# Designing a minibinder against a GIY-YIG domain protein

The target was the GIY-YIG domain-containing protein from Aeromicrobium sp. A1-2.

Target sequence: MQVSKRIREWWVYVVELEPEASRRVSAKGVVYVGETSLLSELRFAKHMSGHKAARKVHQYGRHLRPDLAPKSAFLSRENSLKAERRTATRLRNQGYIVFGGQGIPFMVDSATLLASKLTRG

Starting binder: SELEKELASNLKGFMKELKKYKKATGQTGRKLKDFSKDELAEFFRENPDAFELMADAVDLMEELAQ

In silico complex, binder last:
């Protein structure tokens, strides 16, 4: 009888981006926030090779910033996605220009808005 | 402007990914407006390319508003 099973871990990670990633200027700099069930270094490498990469990370990624990311894994993807959004908000409040980290509910709302504009136009 | 061209490119890419998803899931012909919030959430979970294209588009729209 199986008493336990391995639980997939989810991580929120932060990538420092070149300043050219944004037309805005920030003394703190420009970052990307993401989440993954891979090792963060492997996910970053996939971004840099262009494999299923966020455009900003593929074009402008410099290196990981583990100092800006949550220090613990999440045991559910739902929680990691919430934490990704909170991390992005925290970094924006600290003065970073932040790409990614907007979460699925925000993207759903954005797509709904796009659909309404296409209908009107 | 360069920002407006980049935004249009991202939105075109997003619609292309949606078209691929619709074909793969037997939903050819469904319009974006007809997807429920739960269906859109599933689409974004299964389609990180579309997620990132929309995220990039939102960031560009914010830059244009400044």
């Amino acid at each position: 009888m199986q008493v336990s099973k391995r639980i997939r871990e989810w991580w929120v990670y932060v990538v420092e981006l070149e300043p050219e990633a944004s037309r805005r200027v920030s003394a703190k700099g420009v970052v990307y926030v993401g989440e993954t069930s891979l090792l963060s270094e492997l996910r970053f490498a996939k971004h840099m090779s262009g494999h299923k990469a966020a455009r900003k990370v593929h074009q402008y990624g410099r290196h990981l910033r583990p100092d800006l990311a949550p220090k613990s894994a999440f045991l559910s993807r739902e929680n990691s996605l919430k934490a990704e959004r909170r991390t992005a908000t925290r970094l924006r409040n600290q003065g970073y220009i932040v790409f990614g980290g907007q979460g699925i509910p925000f993207m759903v709302d954005s797509a709904t808005l796009l659909a309404s504009k296409l209908t009107r136009g | 402007s360069e920002l407006e061209k980049e935004l249009a490119s991202n939105l075109k890419g997003f619609m292309k990914e949606l078209k691929k998803y619709k074909k793969a899931t037997g939903q050819t012909g469904r319009k974006l407006k007809d997807f429920s919030k739960d269906e859109l959430a599933e689409f974004f979970r299964e389609n990180p390319d579309a997620f990132e294209l929309m995220a990039d588009a939102v960031d560009l729209m914010e830059e244009l508003a400044q």

Every structure here, and every gain, loss or tie in affinity, was computed rather than measured.

## Binder helices 3 and 4 and their surroundings

The first mutant was L3V/F44N/E52R. In the starting binder, L3 lay against target R23, F44 covered target I104, M107, V108 and A111, and E52 hydrogen-bonded to target Y32 while touching A54. The edits were expected to lower affinity sharply, so the starting design remained the template, the best design so far. No reliable complex emerged. Putting a small polar amide on a hydrophobic patch was a plausible cause, though the other edits may have contributed.

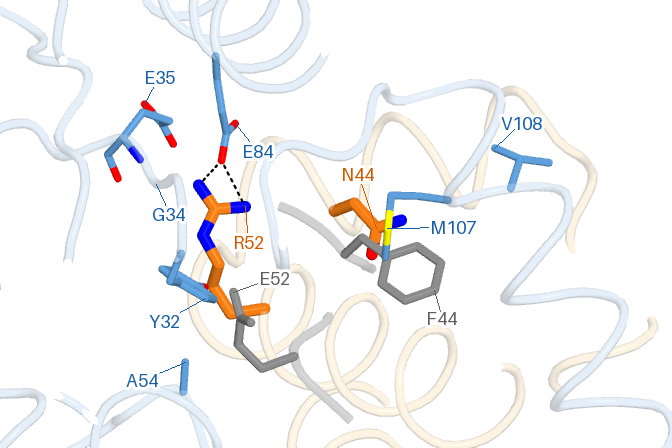
E52R and F44N, with old side chains in gray, new ones in orange, and target residues including Y32, A54, M107 and V108 in blue. In every panel, a dashed line is a polar contact in that particular model; the description keeps to bonds found in a majority of the models.

A55R/L60N changed helix 4, where A55 rested on target M107 and L60 had no lasting partner. It yielded a much tighter predicted binder and became the template. Binder R55 formed a salt bridge with target E84, hydrogen-bonded to Y32 and the Q102 backbone, and lay against G100 and Q102. Binder V58 also reached target M107, while N60 only grazed target K56. Arginine's long reach to these polar groups looked like the main benefit, but A55R was never tested alone.

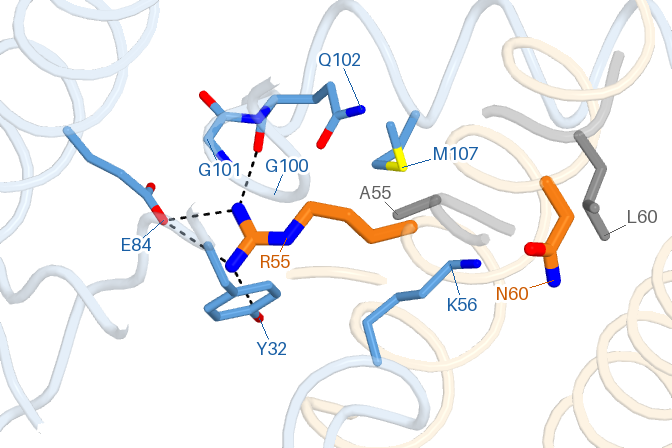
A55R and L60N with target Y32, K56, E84, Q102 and M107.

K33S/E46K replaced a loop lysine that brushed target A115 and a helix 3 glutamate with no stable contact. The mutation was predicted to leave affinity about the same, and the template was kept. Binder S33 skimmed target A115 and T119, and K46 found no partner, so there was apparently little to gain or lose.

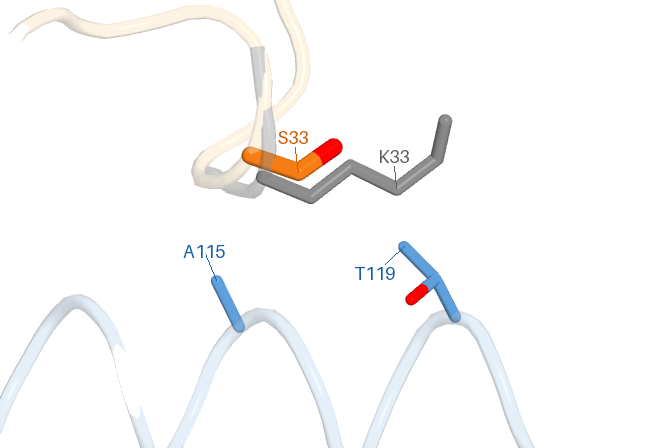
K33S beside target A115 and T119.

R55I/N60E replaced the binder arginine that engaged target Y32, E84, G100 and Q102, along with the asparagine near target K56. It was expected to lower affinity greatly and was dropped. The mutant could not be placed on the target with confidence. Isoleucine cannot supply arginine's salt bridge or side-chain hydrogen bonds, which probably mattered, although the new charge at binder position 60 could also have hurt.

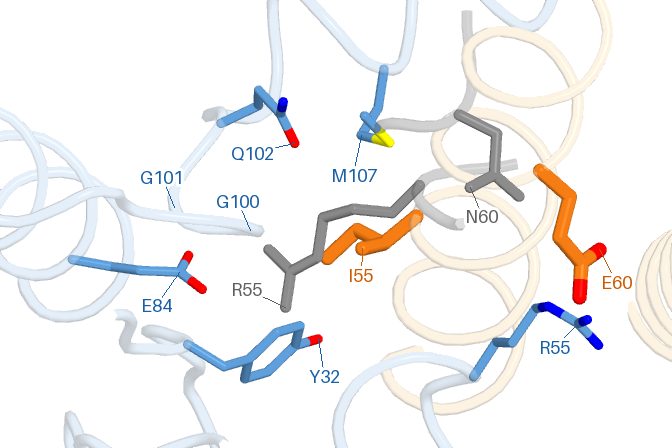
R55I and N60E with target Y32, R55, E84 and Q102.

Next came E6D/R45P/D56Y. Binder E6 had been loosely near target R55, K56 and Q59, and binder R45 had leaned on target I104. Binder D56 had touched target A54 and hydrogen-bonded to the backbone of target R55. These edits yielded a far looser predicted binder, leaving the template in place. With no dependable binding geometry, the cause was uncertain: proline may have disrupted helix 3, or the bulky tyrosine may not have fitted against the target backbone.

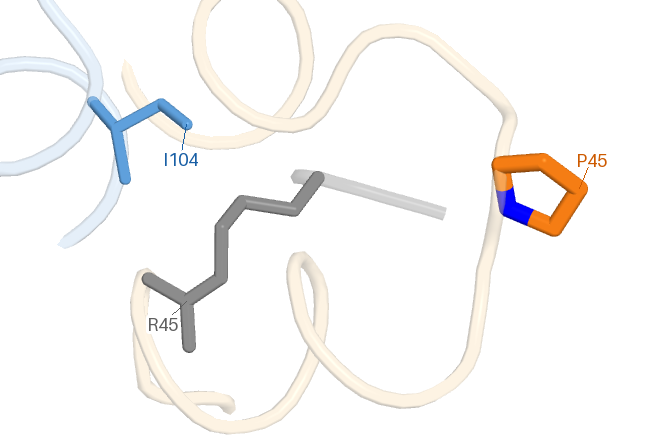
R45P near target I104, with the mutant laid onto the earlier design's pose.

## Around target R55 and the neighboring edges

In N10D/A24K/R45K, the old binder N10 had only brushed target R55, A24 had made no steady contact, and R45 had rested on target I104. The mutation boosted predicted affinity, and all three edits entered the template. Binder D10 now formed a salt bridge with target R55, and E6 gained a hydrogen bond to target Q59. Binder K45 kept the contact with I104, while K24 had no partner. The new charge pair offered the simplest explanation, though it was not isolated.

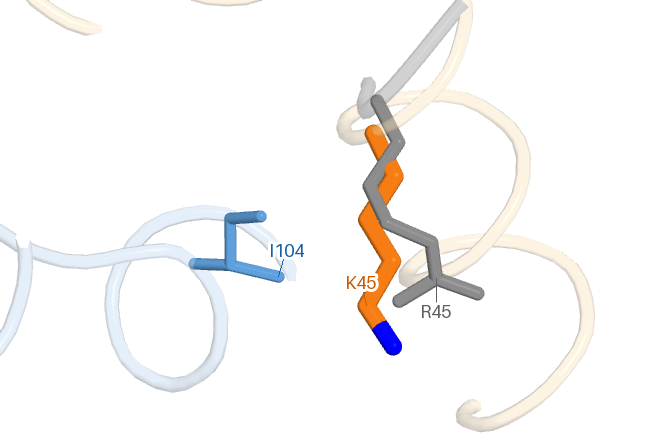
R45K next to target I104.

D10N/R55S/N60E edited the binder aspartate paired with target R55, the binder arginine that engaged target E84 and the G100 to Q102 loop, and the asparagine lightly touching target R55 and K56. It was expected to lower affinity steeply and was not kept. Both salt bridges vanished, although binder S55 hydrogen-bonded to target Q102 and E60 grazed target R55. Binder F44, K45 and P48 picked up target R77, but L3, F44 and E63 lost target R23, I104 and S22, respectively. The missing charge pairs probably outweighed the new contacts.

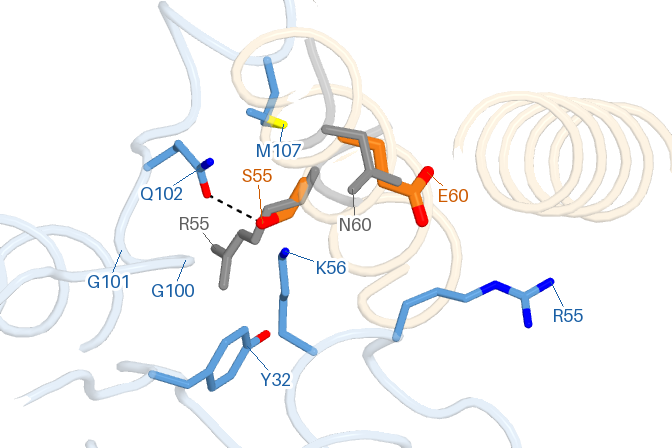
R55S and N60E with target Y32, R55, K56 and Q102.

D10Y/L40F/L64I again replaced the partner of target R55, together with binder L40, which sat on target V108, and L64, which skimmed target R23. It yielded a looser binder in the prediction, so the template stood. Binder Y10 lay against target R55 without a salt bridge, and E6 lost its contacts with target R55 and Q59. Binder F40 reached target A111 as well as V108, and I64 stayed marginal. Any extra hydrophobic contact apparently failed to make up for the polar losses.

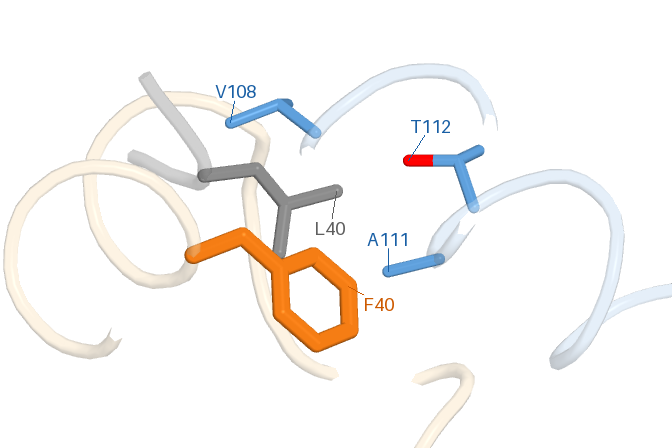
L40F with target V108, A111 and T112.

## The binder's ends, loops and outer surface

E62Y/Q66R altered the binder's tail, where E62 was loosely near target Q102 and F106 and Q66 rested on target R24. The mutation compromised predicted affinity and was discarded. Binder Y62 found no stable partner, R66 only brushed target R23, and L3 lost its contact with that residue. An added positive charge may have been unwelcome beside the target's adjacent arginines.

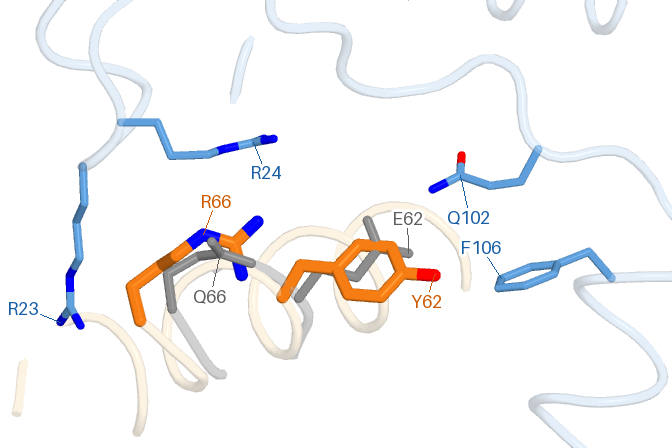
Q66R and E62Y with target R23, R24, Q102 and F106.

A8P/L18F/Q27E changed two loop residues and L18 in helix 2, none of which had steady contact with the target. It was expected to raise affinity and became the template. The new side chains made no lasting contacts either. Instead, binder L3, L7 and M15 gathered on target L118, while L3 left target R23 and E6 left target R55 and Q59. The effect was presumably indirect. Proline could have stiffened its loop, or phenylalanine could have repacked the helices, but the contacts did not reveal which edit mattered.

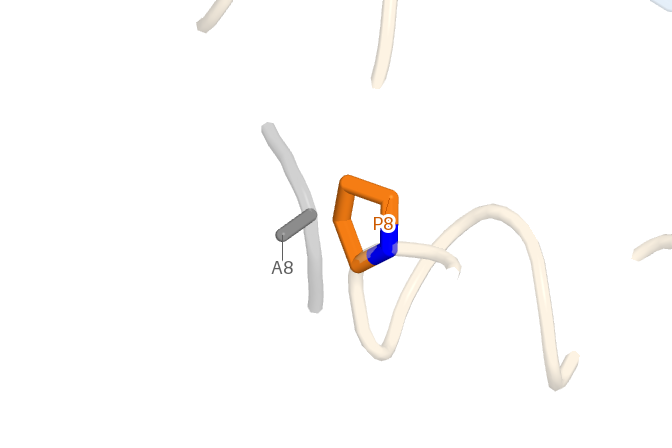
A8P, with no target residue close enough to be drawn.

T28A/K33S/E46K combined edits at binder T28 and E46, both without steady partners, with one at K33, which now lay against target T119. It yielded a binder predicted to be about equivalent to the template and was not adopted. Binder A28 and K46 stayed unengaged, and S33 grazed target A115 and T119. The lysine's contact therefore seemed to be worth little.

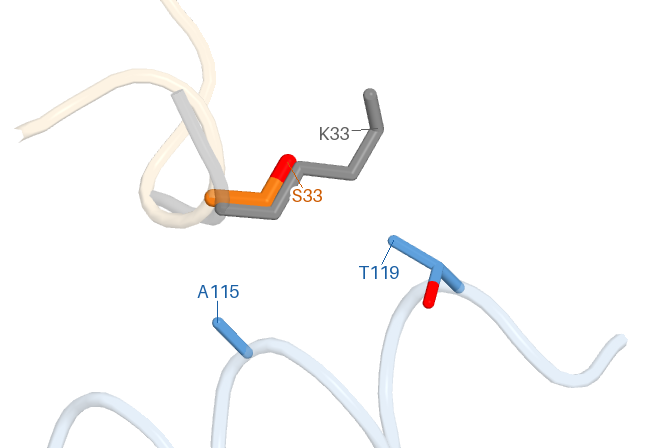
K33S near target A115 and T119.

K33S/D38K replaced the same lysine on target T119 and reversed the charge of binder D38, a helix 3 residue with no regular contact. The mutation spared predicted affinity without improving it, so the template was unchanged. Binder S33 again only skimmed target A115 and T119. K38 engaged nothing, probably leaving its charge too peripheral to matter.

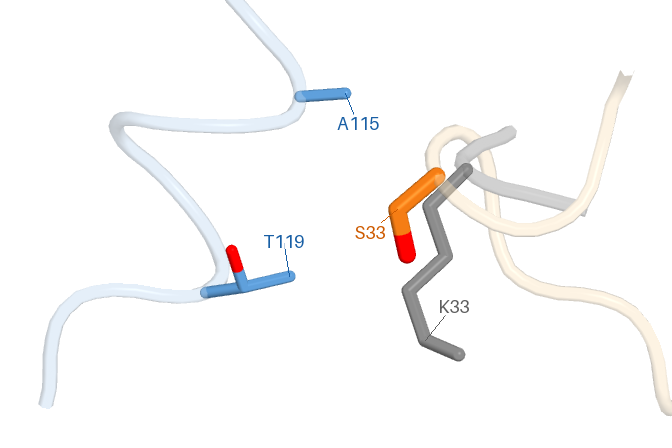
K33S alongside target A115 and T119.

## Along the target's C-terminal helical stretch

L32P/K37E replaced a loop leucine nestled against target L114 and A115, and a helix 3 lysine that touched target V108 and formed a salt bridge with D109. It was expected to lower affinity severely and was set aside. Binder P32 kept only a glancing contact with target A115. E37 still touched target V108 but put a negative charge beside D109. Lost hydrophobic cover and charge repulsion were both plausible causes.

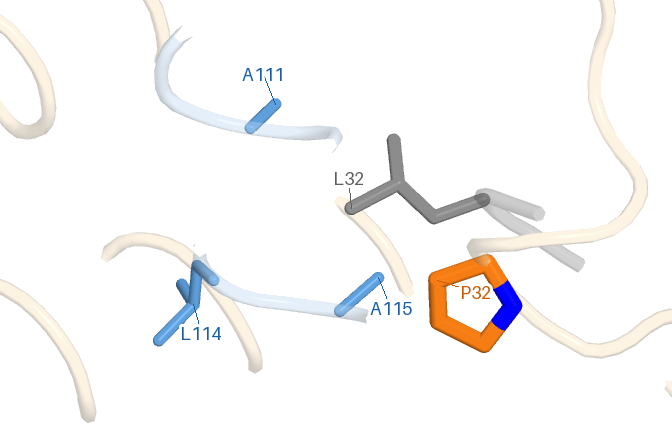
L32P with target A111, L114 and A115.

In L40V/V58W/D59M, binder L40 had rested on target V108 and V58 on target F106. Binder D59 had touched target F99 and hydrogen-bonded to Q102 and the G100 backbone. The edits yielded a much looser modelled binder and were not carried forward. V40 and W58 kept their partners, with W58 adding target S110, but M59 only brushed target Y32, G100 and Q102. Binder L3 and M15 came off target L118, L32 came off target L114, and E52 sat near the like-charged target E84. Methionine could not replace the aspartate's hydrogen bonds, and the large tryptophan may have shifted the binder.

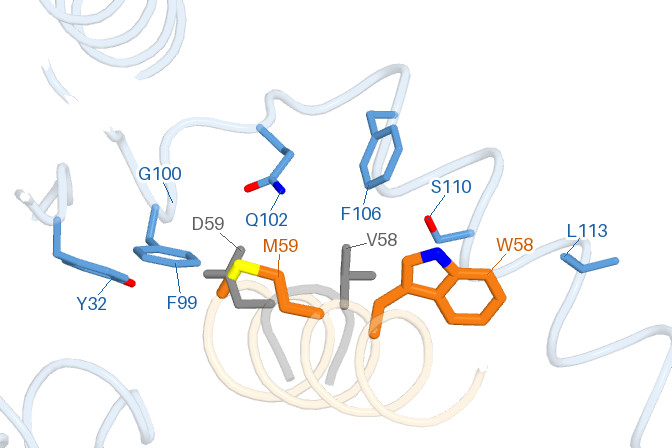
D59M and V58W with target F99, G100, Q102, F106 and S110.

T28A/D38K/E46K involved only binder positions that lacked steady target contacts. The mutation was predicted to leave affinity essentially intact, and the template stayed. None of the new residues engaged the target, which suggested that extra positive charge did little without a partner.

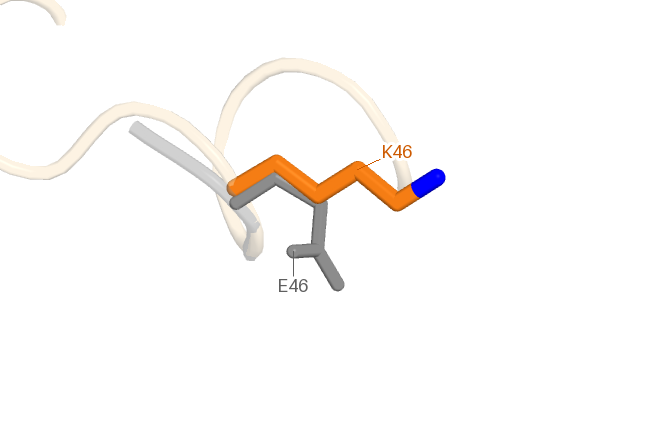
E46K, with no target residue near enough to be shown.

F44L/M54A shrank two hydrophobic side chains. Binder F44 had covered target I104, M107, V108 and A111, with its backbone hydrogen-bonded to target R77, and binder M54 had touched target M107, S110 and A111. The edits were expected to lower affinity substantially and were rejected. L44 reached only target M107 and V108, and A54 hardly met M107. Binder V58 gained target M107 and M61 gained target L114, but F14 and L32 lost L114, and binder R55 lost target G100. The smaller residues probably left the hydrophobic center underfilled.

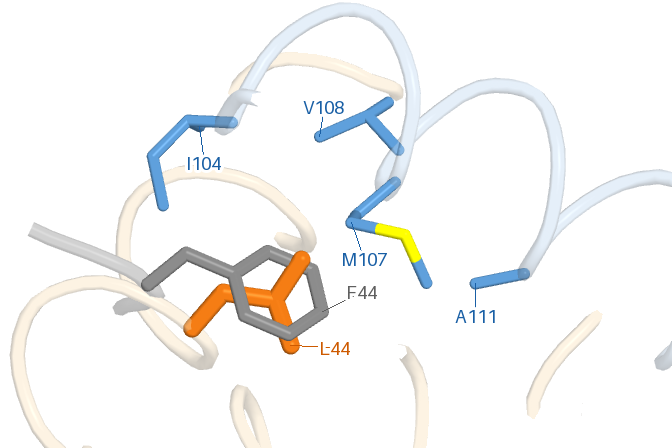
F44L with target I104, M107, V108 and A111.

## The interface as a whole

The best design carried A8P/N10D/L18F/A24K/Q27E/R45K/A55R/L60N. It was predicted to bind far better than the starting design, with a confidently modelled interface.

Final binder: SELEKELPSDLKGFMKEFKKYKKKTGETGRKLKDFSKDELAEFFKENPDAFELMRDAVDNMEELAQ

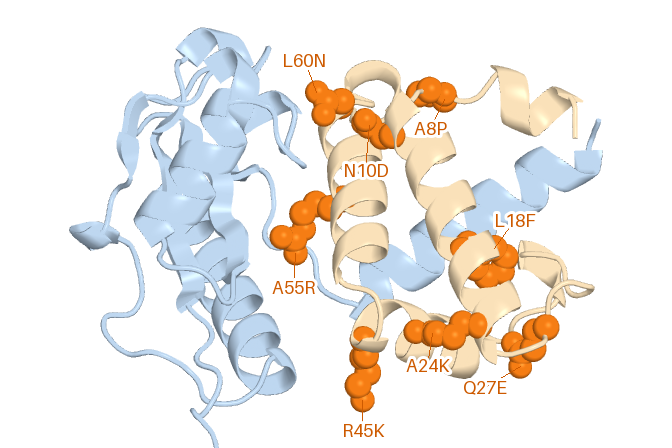
The whole final complex, with the target in pale blue, the binder in pale orange and side chains that differ from the start as orange spheres.

The predictions favored broad hydrophobic cover of the target from I104 to L118. Large side chains at binder F44, F51 and M54 surrounded target M107, flanked by L40 on target V108 and V58 on target F106. Binder L11, F14 and L32 covered target L114, while L3, L7 and M15 covered target L118. Several of these were never edited, so their roles rested on modelled contacts alone.

Around that patch, the predictions favored matched polar groups: arginine at binder position 55 for target E84 and Q102, aspartate at 10 for target R55, lysine at 37 for target D109, and aspartates at 56 and 59 for the target backbone. Binder positions 28, 33, 38 and 46 tolerated the substitutions tried.

Because edits always came in groups, the individual warnings remained inferences. The predictions argued against shrinking binder F44 or M54, placing proline at 32 or 45, removing the salt bridges, replacing the interface aspartates with bulky uncharged residues, and bringing like charges up to target D109 or R23.